The target is a gamma-butyrobetaine hydroxylase-like N-terminal domain-containing protein from the Terrabacteria group. The site consists mostly of loops, with some strand and helix, and mixes aromatic, small hydrophobic and charged side chains.

Target sequence: MADVFHRPTGWRILAERRVFEMTWDDAQVSEYAWEPFRRACPCAYCAGEGAYKGNVSADTTFTEKQTELKEVYAVGRYGLTPEWDDGHDTGIYTFKMLRRAAGLE

The binder began as this 119-residue nanobody: EVQLVESGGGLVKPGGSLRLSCAASGFTFSDYPMFWFRQAPGKEREFVSAISRGGGTEYADSVKGRFTISRDNAKNSLYLQMNSLRAEDTAVYYCVTTRPEYDSSEYYWGQGTLVTVSS

Modelled complex:
């Protein structure tokens, strides 16, 4: 029961509201505001790895381009990568991470 | 399963150059970001450089302008060209990637290759 895997059925970039929206196979919908979404980037450069602290924290001030969401594409079967207007696209957000961030898990 | 094997490390004098390679297998190499990390004696592991699936790059400030990351997706290989080497670049260099799983997103590390920069 607790190990039910949910997959997205689609997503949209809602530029006027500056939100990334996901729809899921259990009919749930989740939204991620662009700046918090960028701040949550899990890649080793942004979030760190091991003892490396990473370059993004709660206090980081982003440039305009760093929080402009341009595209999102699937990676493997369990995650997606946002591409930002500054060219940053090394983060892989797992579907579990995205559901937990939205309170769906 | 995921294998990452680094090569090309060695002893070099300050100001010299080395090119590191990483052979990758066990996953669809072209779909994932790749990273170089290093660990100097007595220090924590630190980020060196990243390259995304689309070719975007990041560098630690300490190596910008001297190091160049690249990838060859046809050969499943990651490279680090290191120029103008300094004593502080002495470290074990690791090839690193991550792949999503539903319930975890783990980093996979190679065995490392030693670079020694000394007079």

All structures and outcomes here were predicted computationally, and none was tested in the lab. Residues are numbered sequentially along each chain, without an antibody scheme. Each variant was compared with its parent sequence, the best design up to that point.

The first variant, E101D, shortened the binder's Glu101, a CDR3 residue that only grazed target Tyr78 and Thr94. It was predicted to make little difference and was not kept. Aspartate preserved both the charge and the faint contacts.

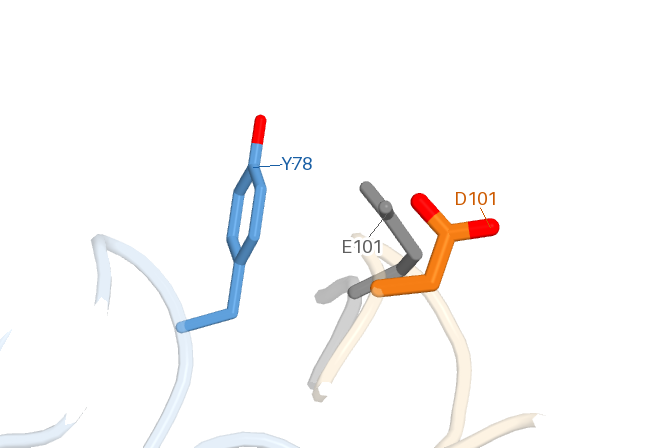
E101D near target Tyr78, with the old side chain in gray, the new one in orange and target residues in blue. Only one of the repeated predictions is pictured each time, with dashes for its possible hydrogen bonds; the text goes by what most predictions agree on, which may be fewer bonds.

Next door, Y102V replaced a tyrosine that rested against target Phe5 and Tyr78. The mutation was expected to hurt. The binder could no longer be placed with confidence, so valine's shorter reach is only a possible explanation.

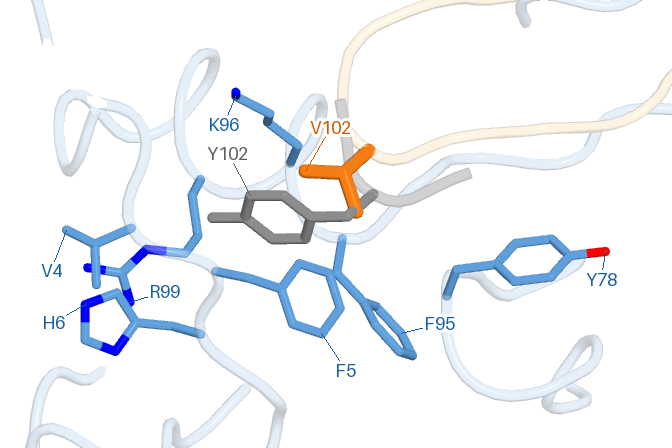
Y102V among target residues including Phe5, Tyr78 and Lys96.

S52T+Y59F+S105R changed two loops. In CDR2, Ser52 hydrogen-bonded to target Asp89 and lay against Thr90, while Tyr59 brushed target Tyr45. In CDR3, Ser105 skimmed target Thr94. The combination was predicted to destabilize the complex. No reliable pose emerged, and the blame cannot be assigned to one mutation.

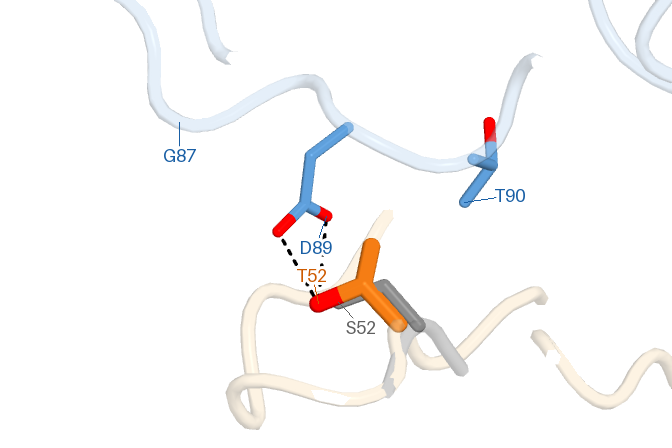
S52T beside target Gly87, Asp89 and Thr90.

Y102D put a short acid in place of the ring that met target Phe5 and Tyr78. This was expected to hurt, leaving the starting design as the parent sequence. The pose was uncertain, though aspartate may be too short to pack against those aromatic residues.

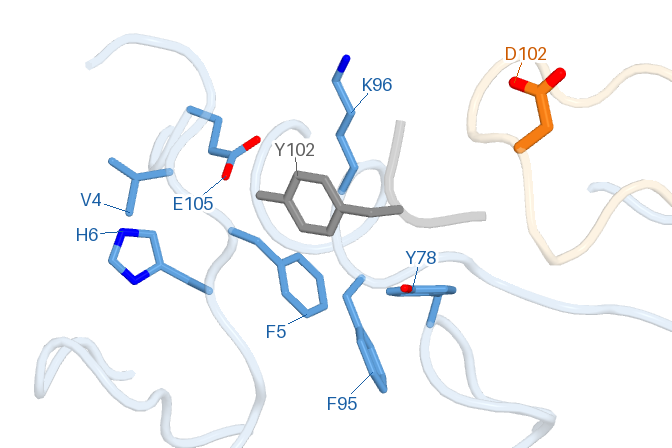
Y102D laid onto the earlier design's pose, near target Phe5, Tyr78 and Lys96.

G56Y added a large side chain in CDR2, where Gly56 had made only slight contact with target Asp89. It was predicted to stabilize the complex and joined the parent sequence. Tyr56 lay across target Asp86, Gly87 and His88, probably covering loop surface that glycine could not. The binder's Glu58 also switched its hydrogen bond from target His88 to Tyr45.

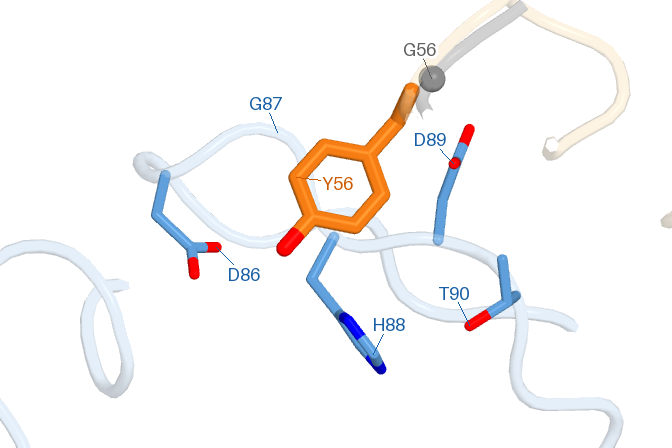
G56Y beside the target loop from Asp86 to Thr90.

E101S removed the charge from the CDR3 glutamate at the fringe of target Tyr78 and Thr94. The change was expected to hurt. Serine kept those marginal contacts, so the cost may have been indirect: binder Glu58 lost its hydrogen bond to target Tyr45, and binder Phe37 lost contact with target Glu49, although binder Tyr107 gained a bond to the target's Pro42 backbone.

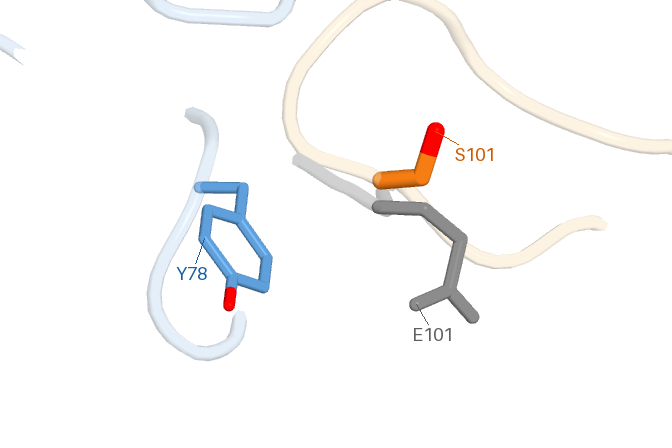
E101S near target Tyr78.

S52R+Y102I+Y107D replaced three interface residues. Ser52 hydrogen-bonded to target Asp89. Tyr102 met target Phe5 and Tyr78 and now bonded to the Asp3 backbone, while CDR3's Tyr107 bonded to the target's Ala44 backbone and leaned on Glu49. Together, the mutations were predicted to destabilize the complex severely. There was no trustworthy pose from which to separate their effects.

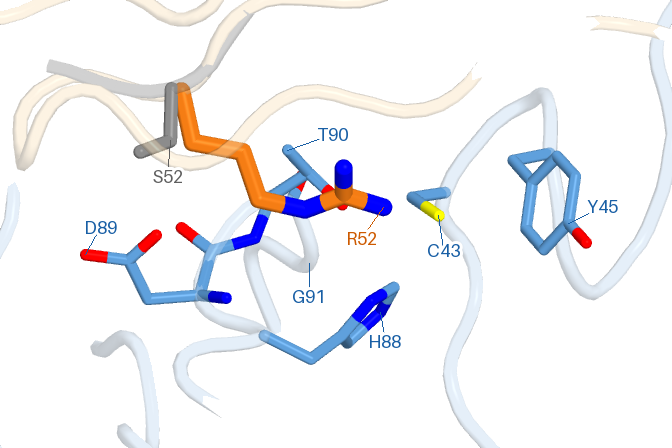
S52R laid onto the earlier design's pose, near target Tyr45, His88, Asp89 and Thr90.

S105G stripped the side chain from a CDR3 serine that lightly touched target Ile92 and Thr94. It was expected to hurt. Glycine made no lasting contact, and binder Arg53, Pro100 and Tyr102 lost their packing with target Tyr73, Val75 and Phe5, respectively, despite gains at binder Tyr32 and Trp109. A more flexible loop may have shifted the fit.

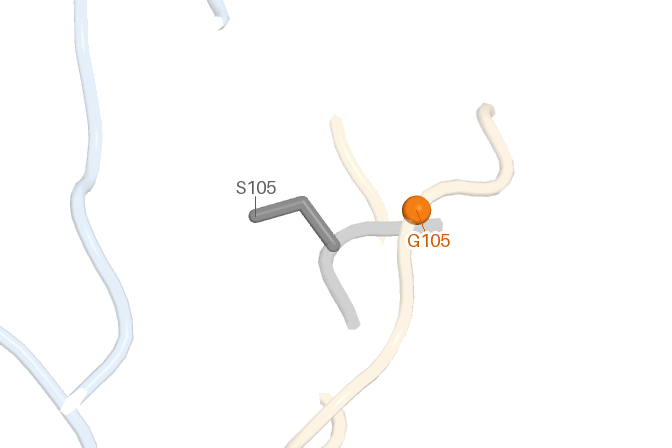
S105G with the old binder laid onto the new pose and no target residue close enough to draw.

Y102D was then tried on the parent sequence carrying Tyr56, where Tyr102 reached target Asp3, Phe5 and Tyr78. The prediction was a less stable complex. Asp102 lost all of those partners and merely grazed target Thr94, which suggests that it could not span the gap.

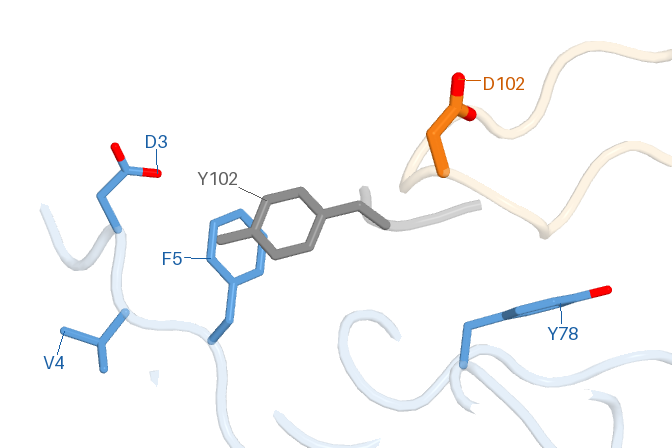
Y102D with target Asp3, Val4, Phe5 and Tyr78.

On the same parent sequence, Y102V exchanged that tyrosine for a small hydrophobic residue. This was expected to hurt as well. Valine held on to target Phe5 but missed Tyr78 and the Asp3 backbone, so hydrophobicity without length seemed insufficient.

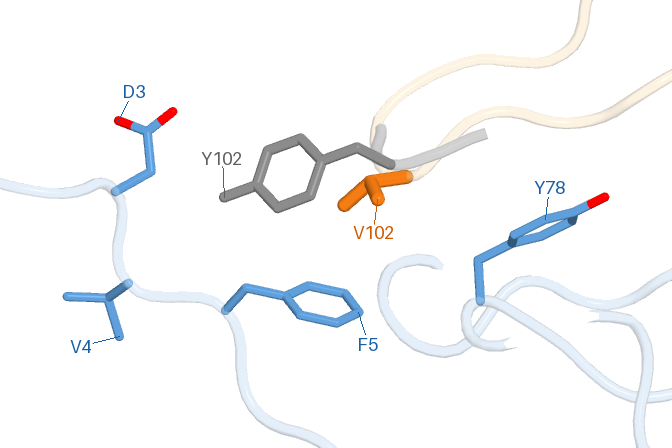
Y102V with target Asp3, Val4, Phe5 and Tyr78.

S52Y placed an aromatic ring where the CDR2 serine hydrogen-bonded to target Asp89. It was predicted to destabilize the complex greatly. The binder's placement became uncertain, but a plausible reading is that a spot suited to a small hydroxyl had no room for tyrosine.

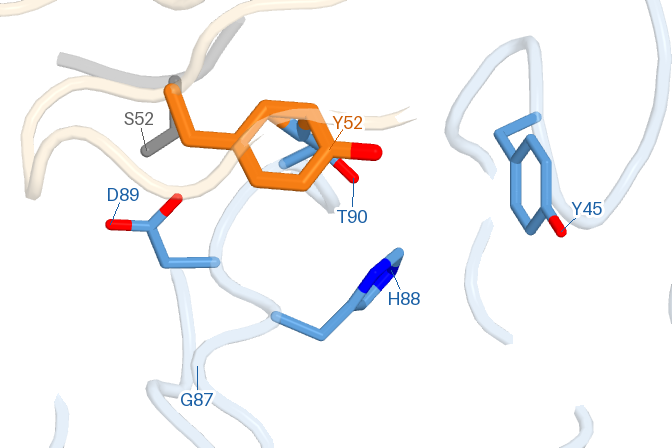
S52Y near target Tyr45, His88, Asp89 and Thr90.

G54R+R99T+S104K altered three lightly engaged positions. CDR2's Gly54 brushed target Asp89, while in CDR3, Arg99 had no consistent partner and Ser104 skimmed target Thr94. The variant was expected to help a great deal and became the parent sequence. Arg54 lay against target Tyr73 and formed salt bridges with Glu83 and Asp89, whereas Thr99 and Lys104 only grazed the target. A positive charge between two acids is an appealing explanation, but none of these mutations was tried alone.

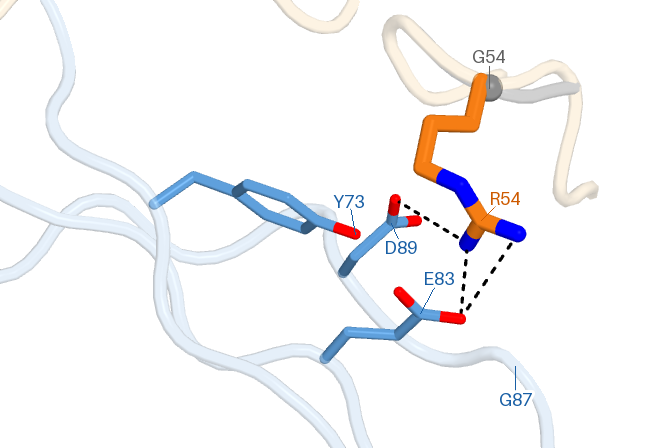
G54R with target Tyr73, Glu83, Gly87 and Asp89.

A50Y enlarged a CDR2 alanine that had no regular contact with the target. It was expected to hurt badly. Tyr50 packed against target Tyr45, His88 and Thr90 and hydrogen-bonded to His88, while binder Pro33 lost touch with target Ile92. These contacts do not explain so large a setback, though crowding is possible.

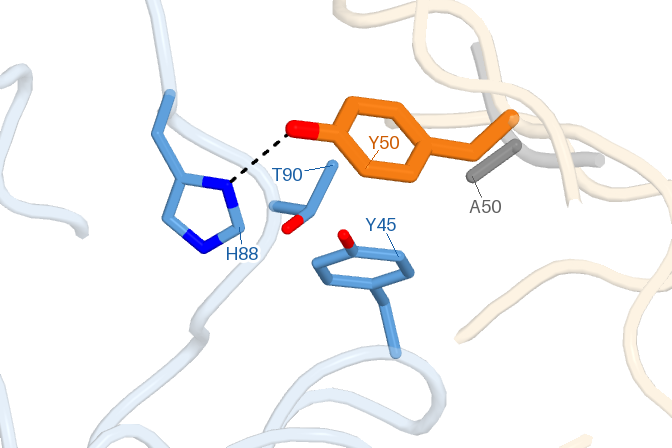
A50Y with target Tyr45, His88 and Thr90.

F35Y added a hydroxyl to the CDR1 phenylalanine resting on target Ala44. Predicted to stabilize the complex, it was carried forward. Tyr35 kept the packing and also hydrogen-bonded to the Ala44 backbone. The gain probably came from satisfying a polar backbone group without giving up the ring's fit.

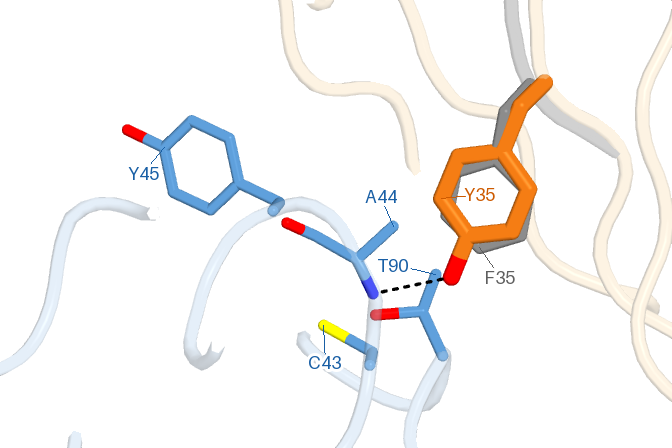
F35Y near target Cys43, Ala44, Tyr45 and Thr90.

Also in CDR1, D31L swapped an aspartate at the edge of target Val75 for leucine. The predicted effect was neutral, and the parent sequence stood. Leu31 found no stable partner, suggesting that this position contributed little. Binder Arg54 lost a hydrogen bond to target Tyr73 without evident cost.

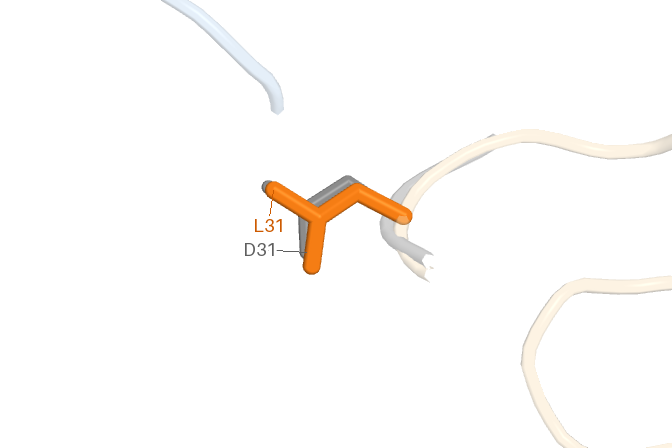
D31L, with no target residue near enough to draw.

Y102E introduced glutamate where Tyr102 now lay against target Phe5 and Lys96. It was expected neither to help nor to hurt, and was not kept. Glu102 packed against target Phe5 and Tyr78. Its extra length may have provided the reach that aspartate and valine lacked, although those were tried on different parent sequences.

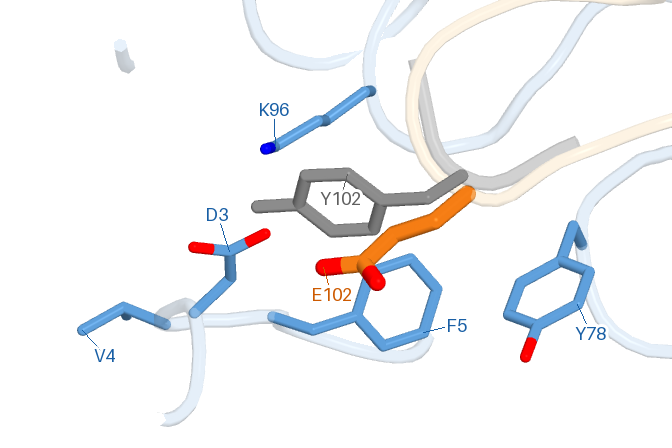
Y102E with target Asp3, Val4, Phe5, Tyr78 and Lys96.

The best design carried F35Y+G54R+G56Y+R99T+S104K. It was predicted to form a far more stable complex than the starting nanobody, with a confidently modelled interface.

Final sequence: EVQLVESGGGLVKPGGSLRLSCAASGFTFSDYPMYWFRQAPGKEREFVSAISRRGYTEYADSVKGRFTISRDNAKNSLYLQMNSLRAEDTAVYYCVTTTPEYDKSEYYWGQGTLVTVSS

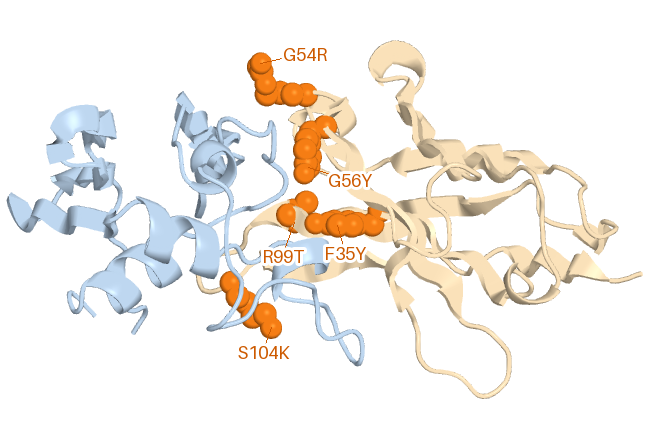
The final complex, with the target in pale blue, the binder in pale orange and side chains that differ from the start as orange spheres.

For this target, the predictions favor a CDR2 that fits the loop around target Asp89: a small serine at binder position 52, a tyrosine at 56 to cover target Gly87 and His88, and probably an arginine at 54 facing target Glu83 and Asp89, though it arrived together with Thr99 and Lys104. Around target Ala44, they favor rings that both pack and hydrogen-bond to the backbone, as binder Tyr35 and Tyr107 did. Binder Pro33 and Pro100 covered target Ile92, while framework Phe37 and Phe47 met target Ala44 and Tyr45, respectively.

Binder position 102 seems to need enough length to reach target Phe5 and a neighbor, which tyrosine or glutamate supplied. The predictions argue against short side chains there, tyrosine's bulk at 50 or 52, serine at 101 and glycine at 105, even though those two CDR3 positions hardly met the target.